Q: The target is a Spiroplasma 4-methyl-5(B-hydroxyethyl)-thiazole monophosphate biosynthesis protein: MANVAVFLANGFEETEMVATVDVIRRAESKFKGSFPIVDLVSITDKIQVIGGHNITINADKTISEINFDNYDCFILPGGVPGVPNLMESEVLMKNLKEQASKDKVMAAICAAPQILGKLGLVDNVEVTHYPGSDEFLDKAVKKPHYRAIADGNIITGCSIGGALHFGLQIVDHFTSTEQMLEIQQSLVLNE

The starting nanobody, numbered sequentially, is: QVQLQESGGGLVQAGGSLRLSCTVSGRISDNRHIGWFRQAAGKGREFVAAMKWRIGSTYHTDSVKGRFTISKDSAKNTMYLQMNSLKPEDTAVYYCAHANGNLFLEIDEGYENWGQGTQVTVSS

Computed backbone of the complex, before any changes:
Amino acid sequence: MANVAVFLANGFEETEMVATVDVIRRAESKFKGSFPIVDLVSITDKIQVIGGHNITINADKTISEINFDNYDCFILPGGVPGVPNLMESEVLMKNLKEQASKDKVMAAICAAPQILGKLGLVDNVEVTHYPGSDEFLDKAVKKPHYRAIADGNIITGCSIGGALHFGLQIVDHFTSTEQMLEIQQSLVLNE
Amino acid sequence: QVQLQESGGGLVQAGGSLRLSCTVSGRISDNRHIGWFRQAAGKGREFVAAMKWRIGSTYHTDSVKGRFTISKDSAKNTMYLQMNSLKPEDTAVYYCAHANGNLFLEIDEGYENWGQGTQVTVSS
Repeated sequence: MANVAVFLANGFEETEMVATVDVIRRAESKFKGSFPIVDLVSITDKIQVIGGHNITINADKTISEINFDNYDCFILPGGVPGVPNLMESEVLMKNLKEQASKDKVMAAICAAPQILGKLGLVDNVEVTHYPGSDEFLDKAVKKPHYRAIADGNIITGCSIGGALHFGLQIVDHFTSTEQMLEIQQSLVLNE
Repeated sequence: QVQLQESGGGLVQAGGSLRLSCTVSGRISDNRHIGWFRQAAGKGREFVAAMKWRIGSTYHTDSVKGRFTISKDSAKNTMYLQMNSLKPEDTAVYYCAHANGNLFLEIDEGYENWGQGTQVTVSS
């Protein structure tokens, strides 16, 4: 069981966010109570957030309207300028560091793992990331061949092509291997 | 890098039991699965069971569910496969393997490090 917050900055990668949230909400639909809250949280003062490919998404809340303590999992989509815009939010960065000290799950995809690096959360942690987007990841154990990987409370995904795998890693963390595999089968991810 | 070594194989009569061991060297993330596969003569590897270190979450293929139990001893860095009610069709080389992060747990491509295997022979 986990409450999830997904943070949206202007310029976020739309597919990464939607694919991840879709997988998590499929798990809630099939295993009622597994993810009772999945909030899209705008880091701006507006509910409307424009993605990097000009798709506008209505968030559920703005960052000023949430209590970070109410969430178990914090998800950072990729995208440029989405990731720089997330990093520039002092409110987001301070609260994520505080929540990480409370053993909350930090999940980041594509260029967004660099945010976890900047927060000092990935020393000796296995991570994946978008190729070349590894600023602040010098102390991580980089695994660029993975579509997604979890190590402790850190979950990372490589890019848009790993977004469904990233969602499945989050599901696997908060449910069971059997429940995760049922969701995976429903996605028709043939490998 | 993770390295794996199986032991505990042998000859057993149908209906009997064996316990396989997989000793792991190197760091294992609590979130990673370690799995058992088997390969009968002239066939491909097939998935048997997997376990996630952190909580011991397990998954068994249907043909062994209820007969095989996967477990671990974290202090010894060892995973076990307890095999009960063995059938001749369980005869195979058994491999343990360390999963990658992609969660395709039932196929070879979901695993990045493999042991050398241990032979299990079930006579009628």

A: All structures and effects here are model predictions, untested by experiment.

Q: What do Arg32Lys in CDR1 and Asn102Met in CDR3 do?

A: Predicted binding is much weaker, with no reliable pose. Arg32 forms a salt bridge with target Glu126 and hydrogen-bonds to target Tyr146, while Asn102 bonds to the target's Arg147 backbone. Lysine keeps the charge but lacks arginine's flat, multi-donor tip, and methionine loses the amide, so either could be responsible.

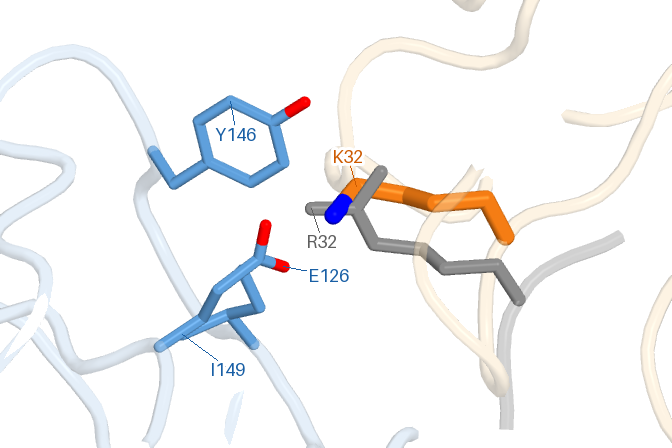
Arg32Lys near Glu126 and Tyr146, with the old side chain gray, the new one orange and target residues blue. In every panel, a dashed line is a polar contact in that particular model; some don't hold up in repeat predictions, and the text doesn't count them.

Q: And Ser29Thr in CDR1 with Gly101Asp in CDR3?

A: The pair is predicted to be strongly deleterious, leaving the placement uncertain. Ser29 hydrogen-bonds to target Asp151, and Gly101's backbone to target Gln169. Threonine retains a hydroxyl, so the likelier problem is a charged side chain where glycine lies close to the target.

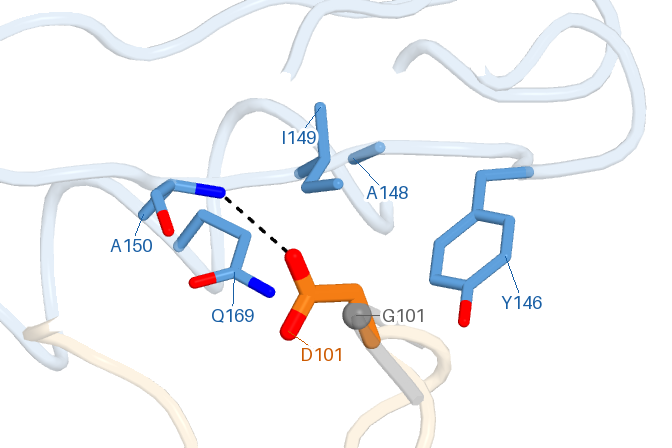
Gly101Asp beside target Tyr146, Ile149 and Gln169.

Q: What about Gly101Leu and Leu103Gln, both in CDR3?

A: The variant badly underperforms in silico and has no dependable pose. Leu103 nestles against the target's helical residues Leu168, Gln169, Asp172 and Met180. Glutamine may be too polar there, and leucine may overcrowd position 101.

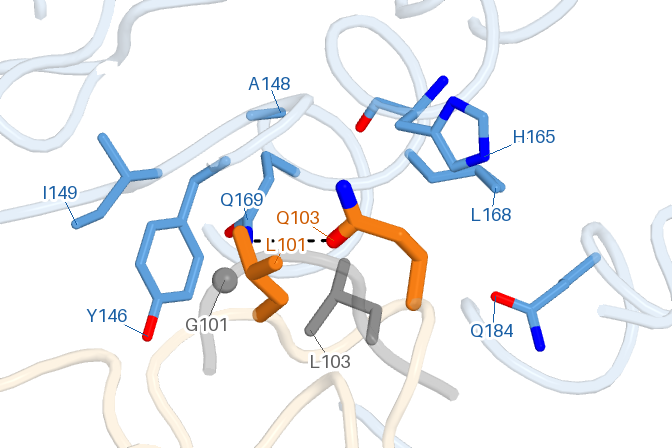
Gly101Leu and Leu103Gln among target Ile149, Leu168, Gln169 and Gln184.

Q: How does the step with Thr58Leu in CDR2 and Asn100Glu in CDR3 fare?

A: It is predicted to diminish binding sharply, and no clear pose emerges. Thr58 only grazes target Thr177, whereas Asn100 rests on target Tyr146. A longer, charged side chain may fit poorly against that ring, though Leu58 could also contribute.

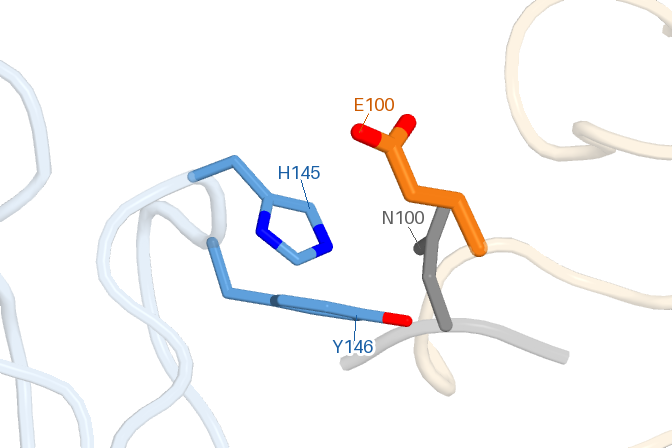
Asn100Glu near target His145 and Tyr146.

Q: What happens with His33Tyr in CDR1 and Ile107Arg in CDR3?

A: Predicted binding is stronger, and this becomes the parent sequence. His33 hydrogen-bonds to target Thr177; Tyr33 bonds to and packs against both Thr177 and Asp172. Arg107 trades isoleucine's packing on target Glu191 for glancing contacts, and Ser57 and Asn102 lose hydrogen bonds to the target. Tyrosine's longer reach plausibly outweighs these losses, but its effect isn't isolated.

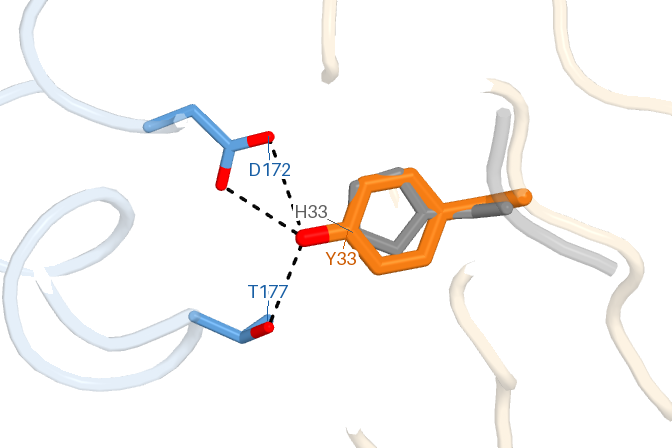
His33Tyr with target Asp172 and Thr177.

Q: On that parent sequence, what do Ser29Arg and Leu103Phe do?

A: This is expected to be a weaker binder. Arg29 adds salt bridges to target Glu126 and Asp151, and Phe103 keeps leucine's contacts. However, the binder's Arg27 loses its salt bridge to Asp151, and Arg32 its hydrogen bond to Tyr146. The new arginine may compete with its neighbors, or phenylalanine may fit less comfortably.

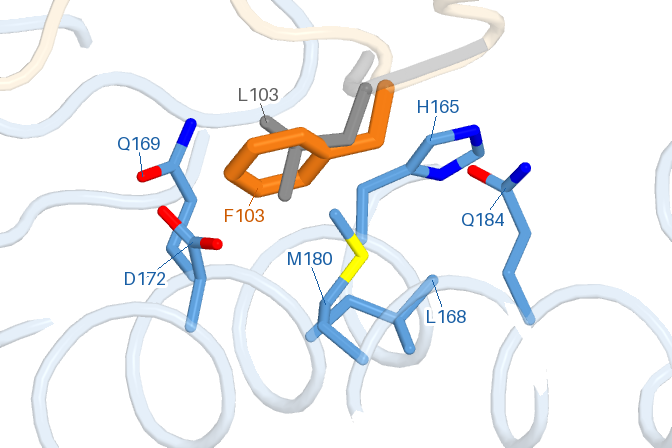
Leu103Phe amid target Leu168, Gln169, Asp172 and Met180.

Q: And Leu103Asp with Phe104Ser in CDR3?

A: Predicted binding is far weaker, without a trustworthy pose. Phe104 normally lies against target Gln184 and Leu189, so adjacent hydrophobic contacts are probably lost together. Asp103 would also bring negative charge near target Asp172.

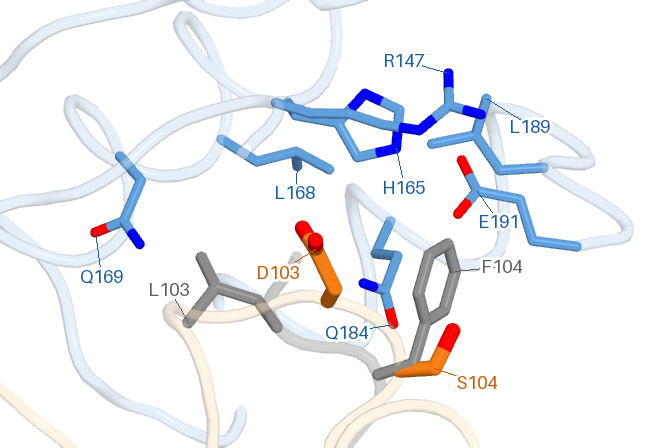
Leu103Asp and Phe104Ser overlaid on the parent sequence's pose, near target Leu168, Gln184 and Leu189.

Q: What about Asn31Lys in CDR1 with Leu103Met?

A: Together they are predicted to be highly deleterious, and the pose is unresolved. Asn31 sits against target Ala150 and Asp151 and bonds to the target's Gly152 backbone, a close fit that lysine may be too long for. Methionine stays hydrophobic but lacks leucine's branched shape.

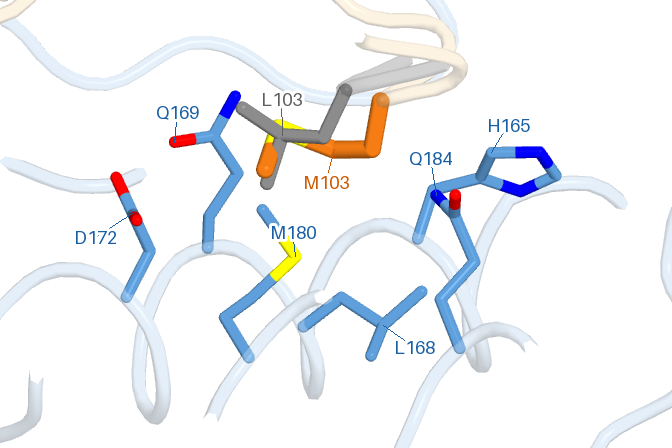
Leu103Met beside target Leu168, Gln169 and Met180.

Q: How do Arg27His in CDR1 and Asn100Arg compare with the parent sequence?

A: They underperform heavily in silico, with no convincing placement. Mostly neutral histidine is unlikely to preserve the salt bridge to target Asp151. Arginine at 100, like glutamate earlier, may be too long beside target Tyr146.

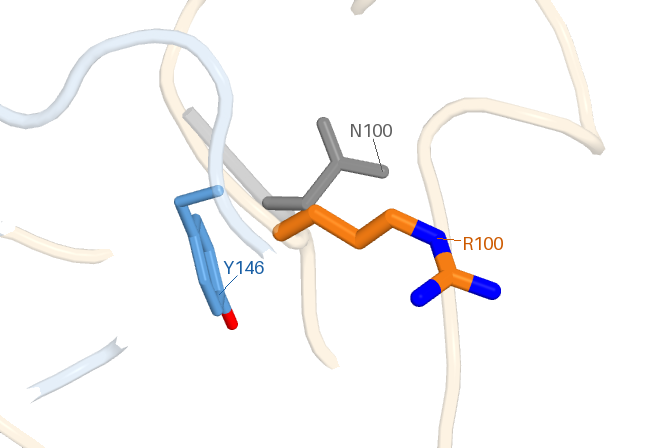
Asn100Arg next to target Tyr146.

Q: What follows from Glu106Arg and Glu109Asn in CDR3?

A: The step is predicted to boost binding, and both replacements join the parent sequence. Glu106 has no stable contact, while Arg106 brushes target Leu181 and Gln185. Glu109 only skims target Glu191, but Asn109 hydrogen-bonds to its backbone, and Ser29 regains its bond to target Asp151. Removing negative charge near an acidic surface may help.

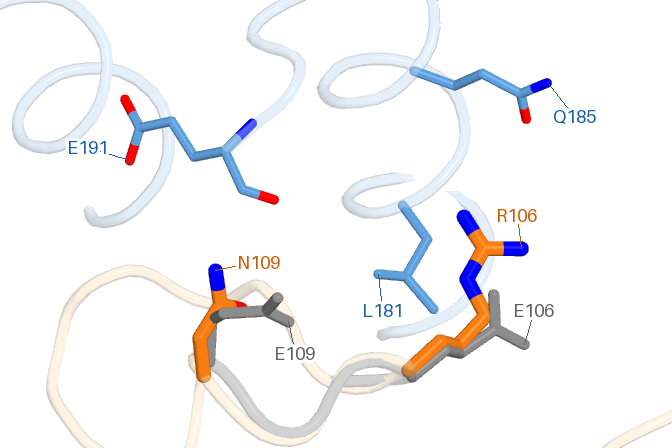
Glu106Arg and Glu109Asn near target Leu181, Gln185 and Glu191.

Q: And Ser57Ile in CDR2 with Asn109Ser?

A: The result is expected to be a much weaker binder. Ser109 keeps the bond to the target's Glu191 backbone, but Ile57 gives up serine's light contact with target Thr177, and Ser29 loses its bond to target Asp151. These small changes don't readily explain so large a drop.

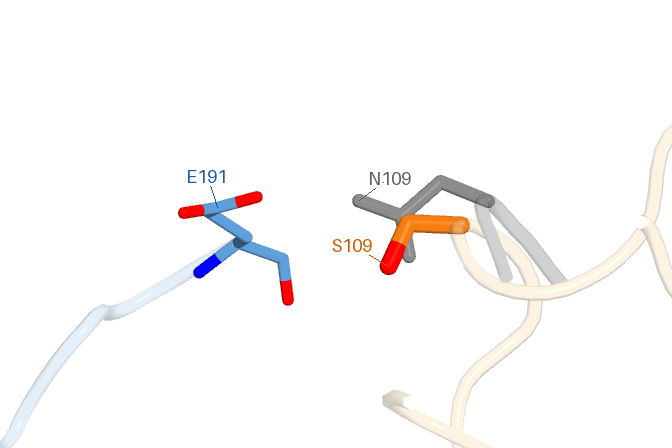
Asn109Ser beside target Glu191.

Q: What do Asn109Gln and Glu112Leu in CDR3 do?

A: They are predicted to diminish binding greatly, leaving no credible pose. Glu112 hydrogen-bonds to and packs against target Tyr146, and leucine cannot supply that bond. Glutamine's extra length might also disturb the contact with target Glu191.

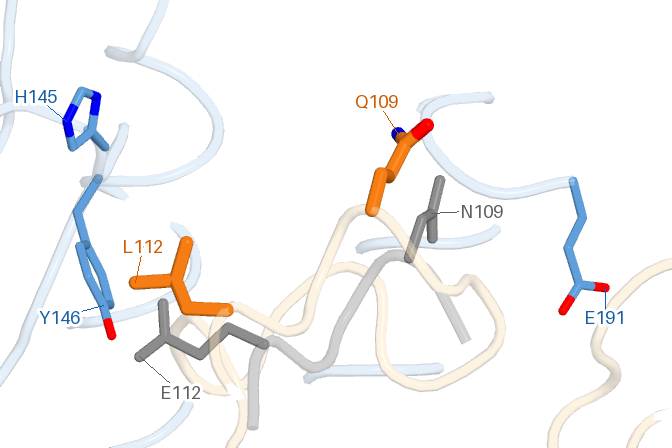
Asn109Gln and Glu112Leu near target His145, Tyr146 and Glu191.

Q: What about Arg27Tyr with Asn102Leu?

A: Predicted binding is substantially weaker, and the arrangement is uncertain. Tyrosine cannot form Arg27's salt bridge with target Asp151. Asn102 lies against target Arg147 and His165, polar surroundings that may suit leucine poorly.

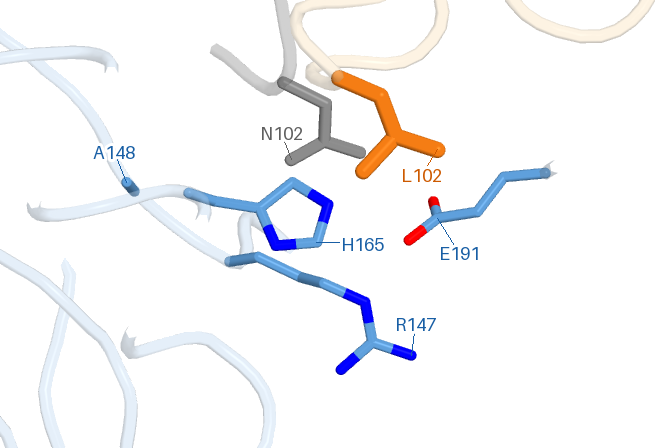
Asn102Leu near target Arg147 and His165.

Q: How do Arg54Gly in CDR2 and Asn100Thr fare?

A: The variant outperforms in silico and becomes the parent sequence. Neither residue at 54 holds a lasting contact. Thr100 packs against target Tyr146, which Asn100 by now only grazes, and Arg32 gains packing on target Ile149, although Asn109 loses its bond to Glu191. Compact threonine may suit the ring, but glycine could also help by relaxing CDR2.

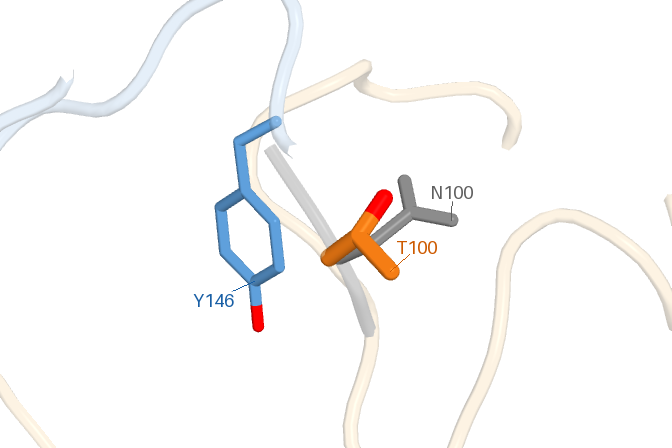
Asn100Thr against target Tyr146.

Q: And Arg27Leu with Asn102Ile?

A: This pair is predicted to be severely deleterious, with no settled pose. It removes the charge that pairs with target Asp151 and the amide that, in this parent sequence, again bonds to the target's Arg147 backbone. Hydrophobic side chains can replace neither.

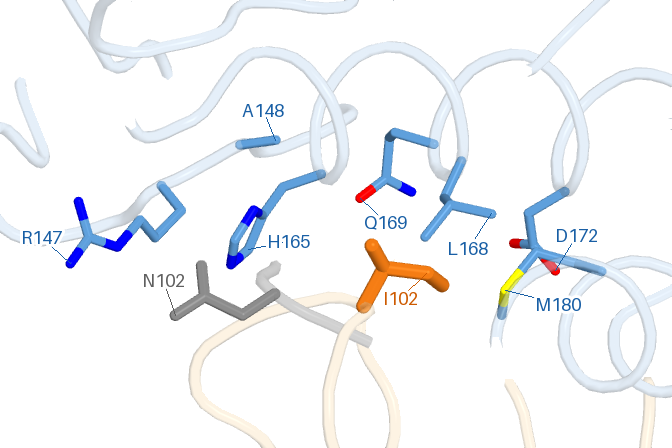
Asn102Ile near target Arg147, Ala148 and His165.

Q: Which design comes out best overall?

A: The one carrying His33Tyr, Arg54Gly, Asn100Thr, Glu106Arg, Ile107Arg and Glu109Asn is expected to be a far stronger binder than the start, with a confidently modelled interface: QVQLQESGGGLVQAGGSLRLSCTVSGRISDNRYIGWFRQAAGKGREFVAAMKWGIGSTYHTDSVKGRFTISKDSAKNTMYLQMNSLKPEDTAVYYCAHATGNLFLRRDNGYENWGQGTQVTVSS

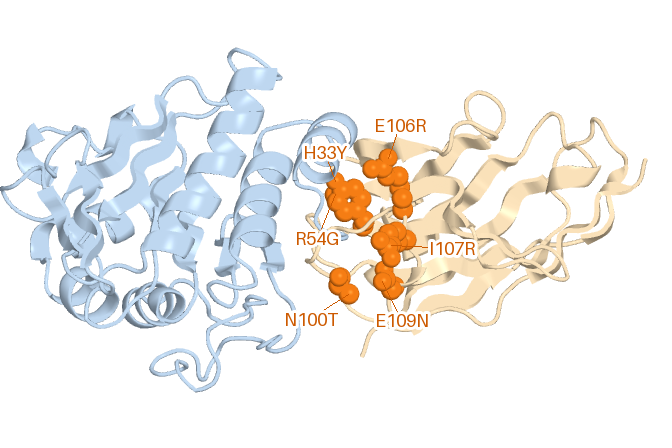
The final complex, with the target pale blue, the binder pale orange and side chains changed from the start as orange spheres.

Q: What does this target want from a binder?

A: The predictions favor a hydrophobic CDR3 core on the target's helices: Leu103 against Leu168 and Met180, Phe104 against Leu189, and Leu105 against Leu181. Beside it, they favor glycine at 101 and asparagine at 102.

Around that core, the binder's Arg27, Arg32 and Lys52 pair with the target's acidic Asp151, Glu126 and Asp172. Small polar Ser29 and Asn31 meet the Asp151 region, Tyr33 spans target Asp172 and Thr177, and Thr100 and Glu112 engage target Tyr146.

They disfavor losing Arg27's charge, swapping out Leu103, long charged residues at 100, side chains at 101, hydrophobic residues at 102, and acids at 106 and 109. Because every step pairs replacements, each single-position preference remains an inference.